The target was a DUF7768 domain-containing protein, with this sequence: MKLVYTAISKKLFYFKMHISKFVLEKDCIPLNPYMLWEYFMLDTIERDKIREANNTLVEKADELWVFGEVSDGVLAEIKLAKERQKPIKYFAVVDSKEIKEISKDEIEFEKELENTSKDEL

The starting nanobody, numbered sequentially rather than by an antibody scheme, was: QVQLVESGGGLVQAGGSLRLSCAASGFTSDLYAMAWFRRAPGKEREFVAAIVIVVDATFYTDSVKGRFTISRDHAKNTVSLQMNSLRPEDTAVYYCATVGLVSPSSYWGQGTRVTVSA

The two are predicted to dock like this:
């Protein structure tokens, strides 16, 4: 089975298990940072160390799948995946239950990235 | 029912070694990651080491890097922490924790005491 790093919008935190299930239903293994870190590592580890760990997971994954709006953290993960020539797919969550693949032209950036070009995707 | 049982703690002199083990039972085949945490007297719990089982990726807090090694035994469904060059500041109760692949819950053991004398 392919290993898929799930780059997830913070707005979709409460859907992290649904996203992991979606990846499993596509016959892939999810590498989901919200499932791995949120419950037992986040409050005891520096943010830079979590970012380093996530980058290691991106490098070990076969593909990167993006869910929801792109934040600065997700954009950094996208850039790393591009540097490693890993396939990237983009998804939106519709009505809090349906996950649909979308084109990179349809992806939305979070407010802090409002001036960012989609060419960076 | 999911259970994590730590073992291998004890009293050791500075510079010595200990090997901690975490035996996991009651899991299906979906064990995702395991980690070691520690709590020293009067301090908050801190992260020590983790292994993401599906990719064999290991991570360490800076103070133990190069001295501690986390590993798994595929045959026995156990995760170990080899602790070398122990220092008095490593004195703590060590806890193992895990998270399932699709389960929302993390699970914690009861801890094993490590005391490093000067």
């Amino acid at each position: 089975m392919k290993l898929v790093y799930t780059a997830i919008s913070k707005k979709l935190f409460y859907f992290k298990m649904h996203i992991s299930k979606f990846v499993l239903e596509k016959d892939c293994i999810p590498l989901n940072p919200y499932m791995l870190w949120e419950y037992f590592m986040l409050d005891t580890i520096e943010r830079d160390k979590i970012r380093e760990a996530n980058n290691t997971l991106v490098e070990k994954a076969d593909e990167l799948w993006v869910f929801g709006e792109v934040s600065d953290g997700v954009l950094a993960e996208i850039k790393l995946a591009k540097e490693r020539q890993k396939p990237i797919k983009y998804f939106a969550v519709v009505d809090s239950k349906e996950i649909k693949e979308i084109s990179k032209d349809e992806i939305e950036f979070e407010k802090e990235l409002e001036n960012t070009s989609k060419d960076e995707l | 029912q999911v259970q994590l049982v730590e073992s291998g703690g004890g009293l050791v002199q500075a510079g010595g070694s200990l090997r901690l083990s975490c035996a996991a039972s009651g899991f299906t085949s979906d064990l995702y990651a395991m980690a070691w945490f520690r709590r020293a007297p009067g301090k908050e719990r801190e992260f020590v080491a983790a292994i993401v089982i599906v990719v064999d990726a290991t991570f360490y807090t800076d103070s133990v890097k190069g001295r501690f090694t986390i590993s798994r035994d595929h045959a026995k469904n156990t995760v170990s922490l080899q602790m070398n060059s122990l220092r008095p500041e490593d004195t703590a109760v060590y806890y193992c924790a895990t998270v399932g692949l699709v389960s929302p819950s993390s699970y914690w053991g009861q801890g094993t005491r490590v005391t490093v004398s000067a």

Every structure and binding outcome here came from computation, and none was measured.

We began with Leu101→Thr and Ser103→Ile in CDR3, and with these edits the binder was expected to bind less tightly. Leu101 had rested on the target's Leu24 and Pro30, while Ser103 had grazed its Met17 and Met35. The variant could not be placed reliably. Threonine may have offered too little hydrophobic surface, but the two edits could not be judged separately. The starting design remained the template, our best design so far.

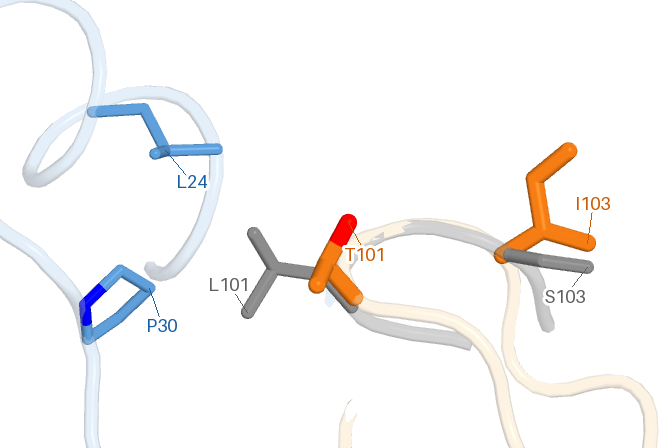
Leu101→Thr and Ser103→Ile are shown with the target's Leu24 and Pro30, with old side chains in gray, new ones in orange and target residues in blue. In every panel, a dashed line is a polar contact in that particular model; only those that persist from model to model count as bonds in the text.

Following Phe59→Val in CDR2, the complex showed impaired predicted binding. The phenylalanine ring had lain across the target's Trp37, Ala53 and Thr56. Valine's position was uncertain, but its short, branched side chain probably could not span those helical residues. Phe59 stayed.

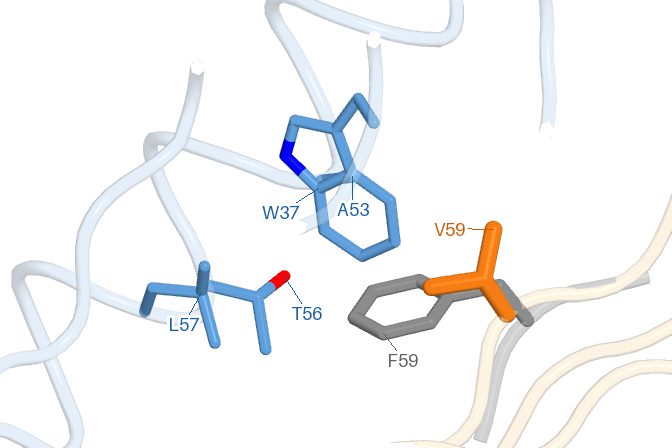
Phe59→Val appears beside the target's Trp37, Ala53, Thr56 and Leu57.

For Val102→Arg in CDR3, the forecast was that recognition of the target would improve. Valine had sat against the target's Leu24. Arginine only brushed it, and the binder's Leu101 lost its own contact there, so the contacts did not explain the gain. Arg102 became part of the template.

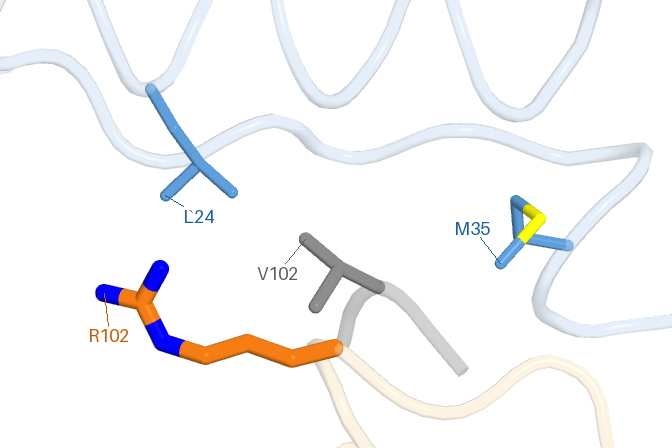
Val102→Arg is drawn with the target's Leu24 and Met35.

The next round brought Val54→Asp in CDR2, and this variant's modelled binding fell far below the template's. Valine had met Ile29 on a strand of the target. No dependable structure emerged for aspartate, but pressing a carboxylate against a hydrocarbon side chain would likely cost it water and offer nothing in return. The edit was dropped.

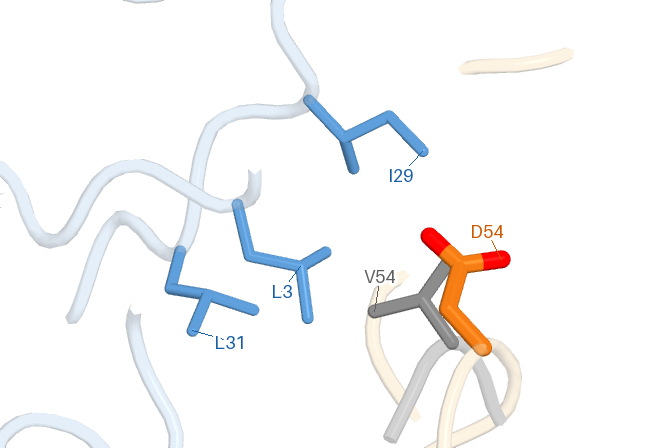
Val54→Asp is laid onto the template's pose near the target's Leu3, Ile29 and Leu31.

With Val52→Phe in CDR2 and Ala97→Glu in CDR3, the binder was expected to bind much less tightly. Val52 had nestled against the target's Leu36 and Leu57, whereas Ala97 had no consistent partner. The ring may have crowded those leucines, or the new charge may have been poorly accommodated. The variant's arrangement was unresolved, and neither edit was kept.

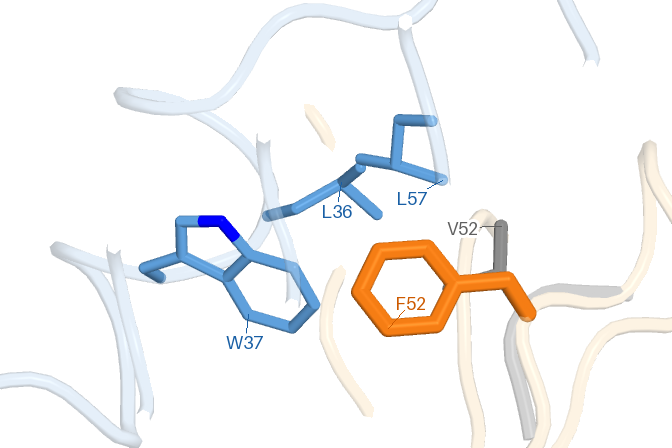
Val52→Phe is overlaid on the template's pose with the target's Leu36, Trp37 and Leu57.

Following Val55→Tyr in CDR2, computed binding was impaired. Valine had fitted among the target's Leu3, Leu31 and Lys60. Tyrosine could not be positioned with confidence, and it was plausibly too long for a site that suited a compact side chain. The template kept its valine.

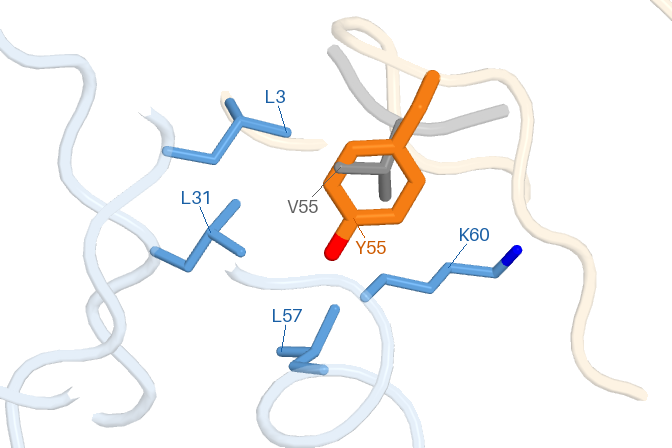
Val55→Tyr is superimposed on the template's pose among the target's Leu3, Leu31, Leu57 and Lys60.

When Phe59→Tyr in CDR2 was paired with Arg102→Trp in CDR3, recognition was predicted to deteriorate sharply. In the template, Phe59 leaned on the target's Ala53 and Thr56, and Arg102 skimmed its Leu24. The new contacts were unclear. An added hydroxyl might have lacked a partner, or the bulky indole might have disturbed CDR3. Both edits were set aside.

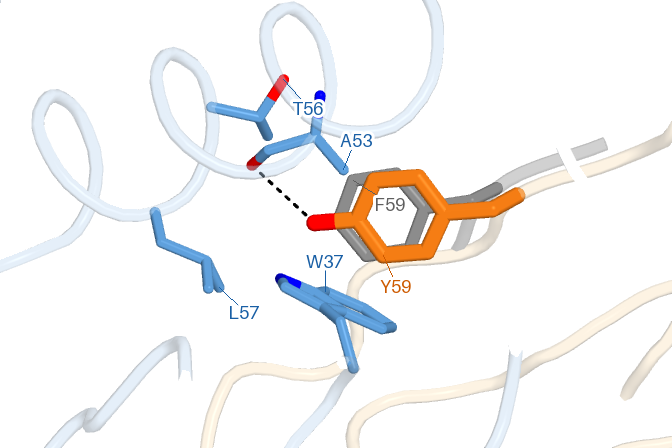
Phe59→Tyr is seen against the target's Trp37, Ala53, Thr56 and Leu57.

In CDR1, the Tyr32→Trp variant greatly underperformed the template in predicted binding. Tyrosine had done two jobs, hydrogen bonding to the target backbone at Pro30 and Asn32 while lying against the target's Leu36. Tryptophan gave no trustworthy model of the complex. It is aromatic too, but with a wider ring and no hydroxyl it probably could not reproduce those bonds. Tyr32 stayed.

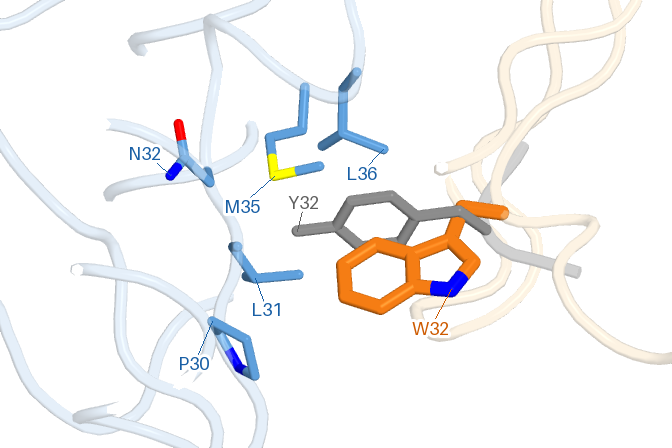
Tyr32→Trp is shown with the target's Pro30, Asn32 and Leu36.

With Phe59→Ile in CDR2 and Val99→Ala in CDR3, much weaker binding was expected. Phe59 had covered the target's Ala53 and Thr56, and Val99 had touched its Tyr39 and Phe40. Both edits shrank hydrophobic side chains, so lost packing was a reasonable inference, though there was no firm structure to check it against. The template was unchanged.

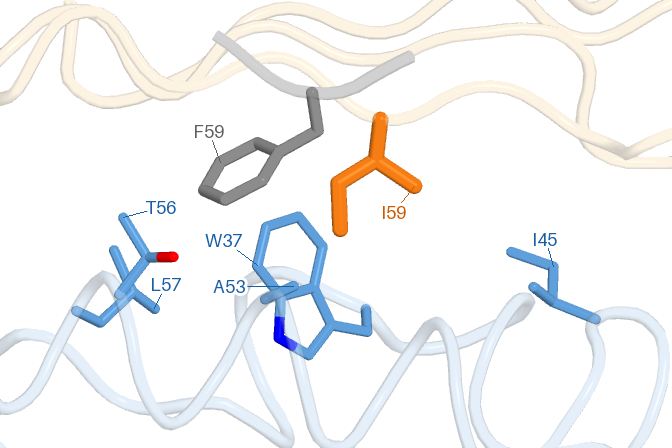
Phe59→Ile appears among the target's Trp37, Ile45, Ala53, Thr56 and Leu57.

Following Ala35→Val in CDR1 and Leu101→Tyr in CDR3, the complex showed poorer modelled binding. Val35 met the target's Phe40, as alanine had. Leu101 had reached only the target's Pro30, while Tyr101 also reached its Leu24 and Ile29. The binder's Arg102 settled onto Leu24 too, but its Val54 lost Ile29. Tyrosine may therefore have gained ground at a neighbour's expense. Neither edit went forward.

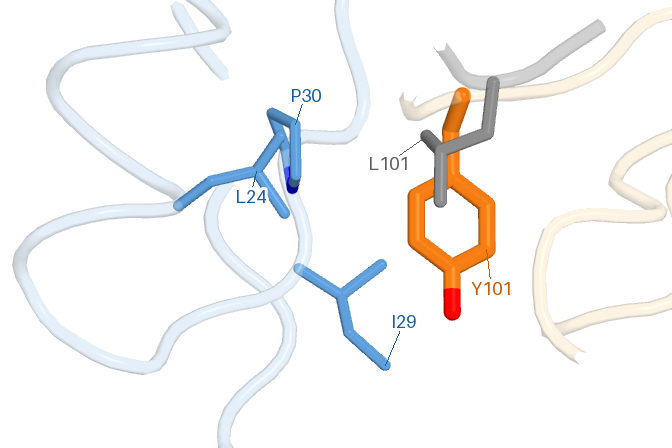
Leu101→Tyr is drawn beside the target's Leu24, Ile29 and Pro30.

The next round combined Tyr32→Glu in CDR1 with Ala50→Leu in CDR2, and recognition was forecast to deteriorate severely. Glutamate removed the ring that had met the target's Leu36, and when charged it cannot donate a hydrogen bond to the backbone as tyrosine can. Ala50 had made no regular contact, though added bulk there could also have mattered. The variant had no clear placement and was discarded.

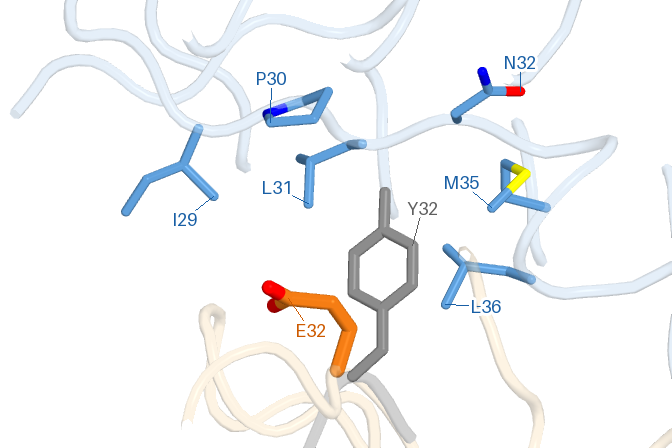
Tyr32→Glu is laid onto the template's pose by the target's Pro30, Asn32, Met35 and Leu36.

The Pro104→Tyr variant, altered in CDR3, trailed far behind the template in computed binding. Proline had rested on the target's Met17, and where tyrosine would sit was uncertain. A large ring may not have fitted at this point in the loop. Pro104 was retained.

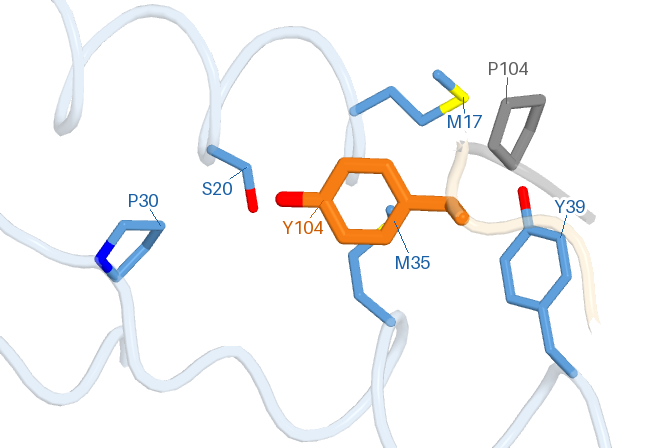
Pro104→Tyr is overlaid on the template's pose near the target's Met17, Ser20, Met35 and Tyr39.

With Ser105→Val, one step along CDR3, the binder was expected to hold less tightly. Serine had no lasting contact with the target, and the variant yielded no reliable complex, so the contacts offered no explanation. The edit was not adopted.

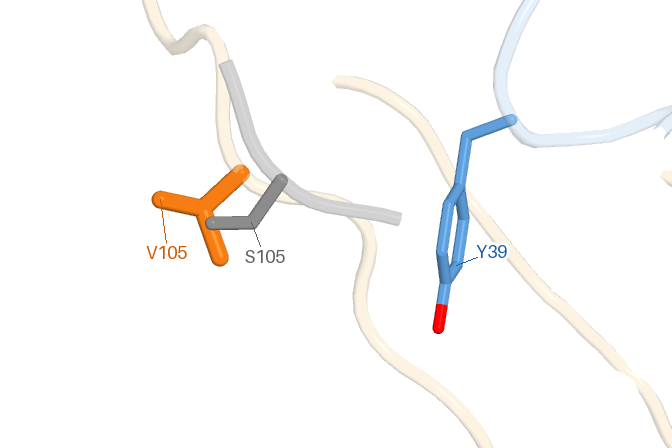
Ser105→Val is shown with the target's Tyr39.

Following Ser106→Asp, also in CDR3, predicted binding was heavily impaired. Serine had lain against the target's Tyr39. Aspartate's contacts could not be established, but a negative charge was probably unwelcome beside the aromatic rings of the target's Tyr39 and Phe40. The template stood.

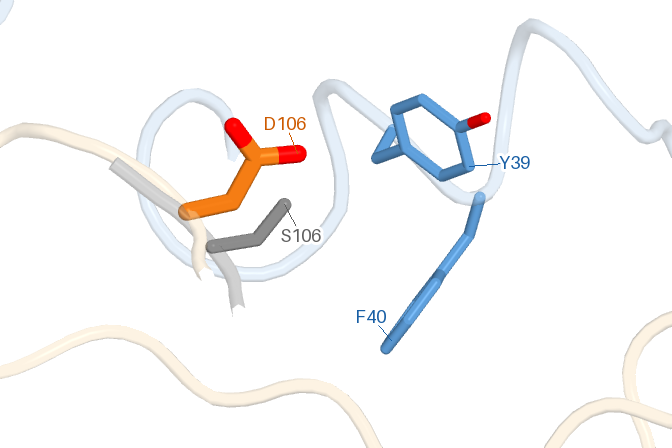
Ser106→Asp appears next to the target's Tyr39 and Phe40.

For Val99→Thr together with Pro104→Gly, both in CDR3, the prediction was that recognition would worsen greatly. Val99 had contacted the target's Tyr39 and Phe40, and Pro104 its Met17. Threonine puts a hydroxyl in place of a methyl group, while glycine loosens the backbone. Either could have contributed, and the variant's geometry was too uncertain to say. The pair was rejected.

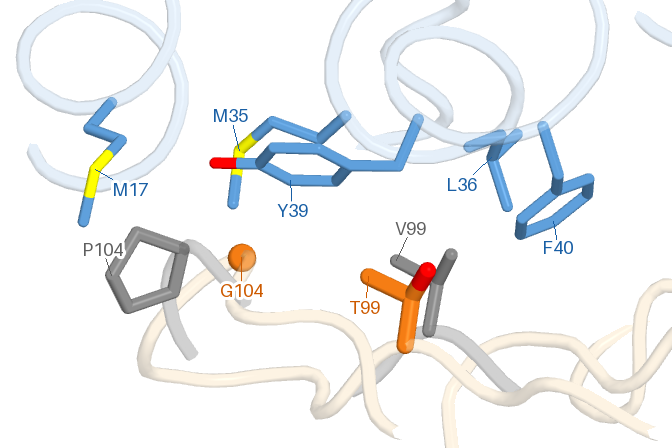
Val99→Thr and Pro104→Gly are drawn with the target's Met17, Met35, Tyr39 and Phe40.

The Ser105→Arg variant outperformed the template in modelled binding. Like serine, arginine made no steady contact with the target from this CDR3 position. Elsewhere, the binder's Arg102 closed onto the target's Leu24, and the binder's Ser106 eased away from the target's Tyr39. Perhaps the loop shifted, or the position suited a well-hydrated side chain, which would also fit valine's poorer showing. Arg105 joined Arg102 in the template.

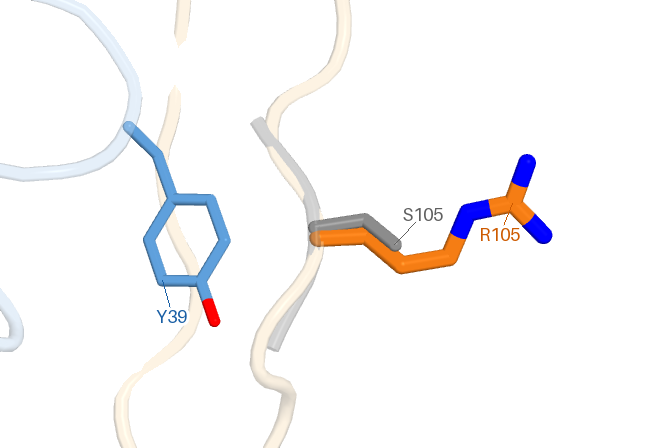
Ser105→Arg is seen with the target's Tyr39.

With Pro104→Gly and Ser106→Tyr in CDR3, the binder was expected to bind much more tightly. In this template, Pro104 had touched the target's Met17 and Tyr39, with a backbone hydrogen bond to the latter. Glycine merely grazed the target's Met17 and Met35. But where Ser106 had only skimmed the target's Tyr39 and Phe40, Tyr106 pressed against both and hydrogen bonded to the backbone of its Met35. The binder's framework also engaged the target's Thr44, through packing by Glu46 and a backbone hydrogen bond from Phe47.

Tyrosine's ring and hydroxyl seemed well matched to this aromatic patch, and glycine may have made room for them. Neither edit was tried alone, however, and the same glycine had belonged to a losing pair with Val99→Thr. The credit went to the combination, and both edits entered the template.

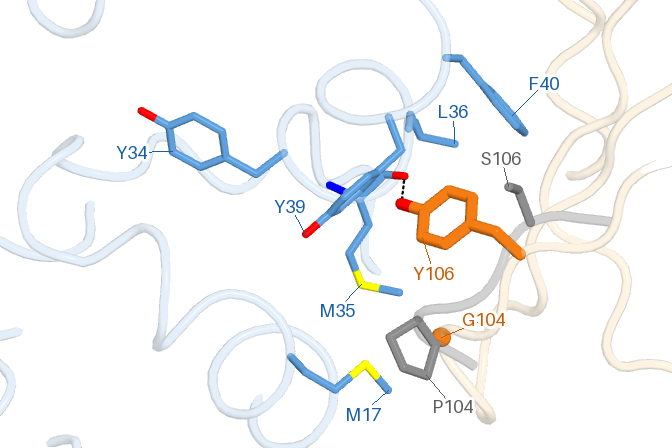
Ser106→Tyr and Pro104→Gly are shown among the target's Met17, Met35, Tyr39 and Phe40.

Following Ala57→Lys in CDR2 and Tyr106→Thr in CDR3, the complex showed greatly impaired computed binding. Ala57 had sat against the target's Lys60, so lysine risked bringing like charges together. Threonine was probably too short to replace tyrosine's aromatic packing and its bond to the target's Met35. No convincing structure distinguished these explanations, and both edits were dropped.

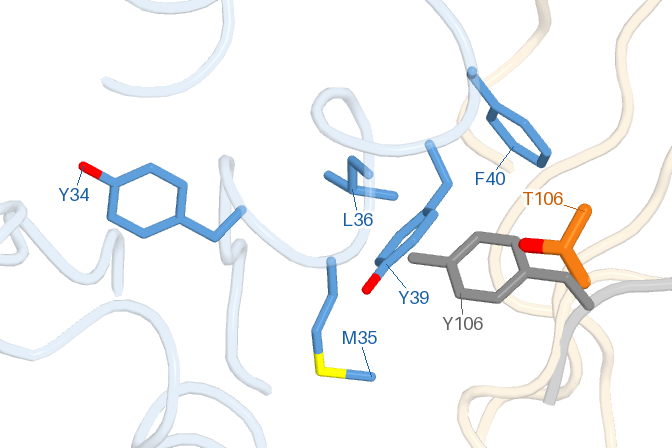
Tyr106→Thr is superimposed on the template's pose beside the target's Met35, Tyr39 and Phe40.

With Ala35→Val alone in CDR1, recognition was predicted to continue essentially unaltered. Both side chains met the target's Phe40. The binder's Phe47 gained packing against the target's Phe40 and Thr44, and the binder's Ala50 reached the target's Trp37. Meanwhile, the binder's Glu46 and Phe59 let go of the target's Thr44 and Thr56, respectively. These shifts apparently balanced out, hinting that Leu101→Tyr had been the costly half of the earlier pair, although the template had changed since then. Ala35 stayed.

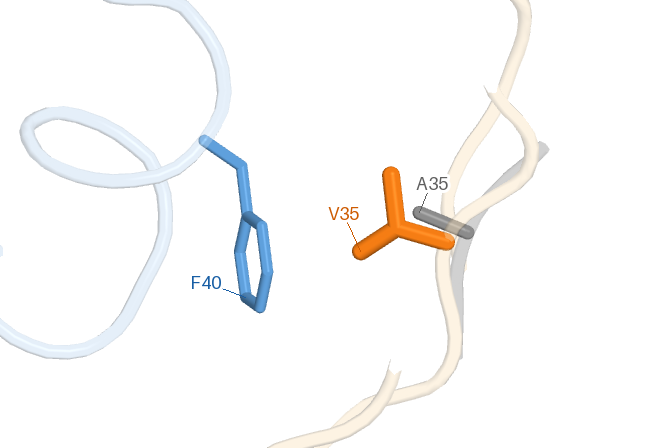
Ala35→Val appears beside the target's Phe40.

The best design overall carried Val102→Arg, Pro104→Gly, Ser105→Arg and Ser106→Tyr. Its interface was modelled with confidence, and its predicted binding ranked far above that of the start.

Its sequence was: QVQLVESGGGLVQAGGSLRLSCAASGFTSDLYAMAWFRRAPGKEREFVAAIVIVVDATFYTDSVKGRFTISRDHAKNTVSLQMNSLRPEDTAVYYCATVGLRSGRYYWGQGTRVTVSA

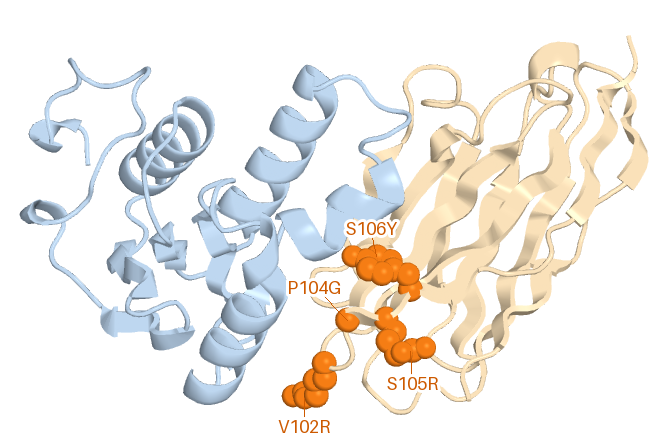
The whole final complex is shown with the target in pale blue, the binder in pale orange and the side chains that differ from the start as orange spheres.

So what did this target want from a binder? The predictions favored close hydrophobic packing, supported by hydrogen bonds to the target's backbone. Two binder tyrosines supplied both. Tyr32 bonded to the target's Pro30 and Asn32 while touching its Met35 and Leu36. Tyr106, accompanied by Gly104, bonded to the target's Met35 while lying against its Tyr39 and Phe40. The binder's Ala35, Phe37, Ala97 and Val99 also gathered around that phenylalanine, and valine was tolerated at position 35.

In CDR2, the predictions favored compact valines at 52, 54 and 55 against largely aliphatic target residues, and phenylalanine at 59 across the target's Trp37, Ala53 and Thr56. In CDR3, they favored arginine at 102 and 105, for reasons the contacts left open, with Leu101 kept on the target's Pro30. The framework added contacts that no round tested, including Phe47 on the target's Met41 and Ile45, and a salt bridge from Asp62 to the target's Lys49.

The clearest things to avoid in the binder, on these predictions, were aspartate at 54 or 106, tryptophan at 32, tyrosine at 55 or 104, and valine at 59 or 105. Paired edits argued more tentatively against extra bulk at 52 or 101, a smaller or more polar residue at 99, and a positive charge at 57 facing the target's Lys60.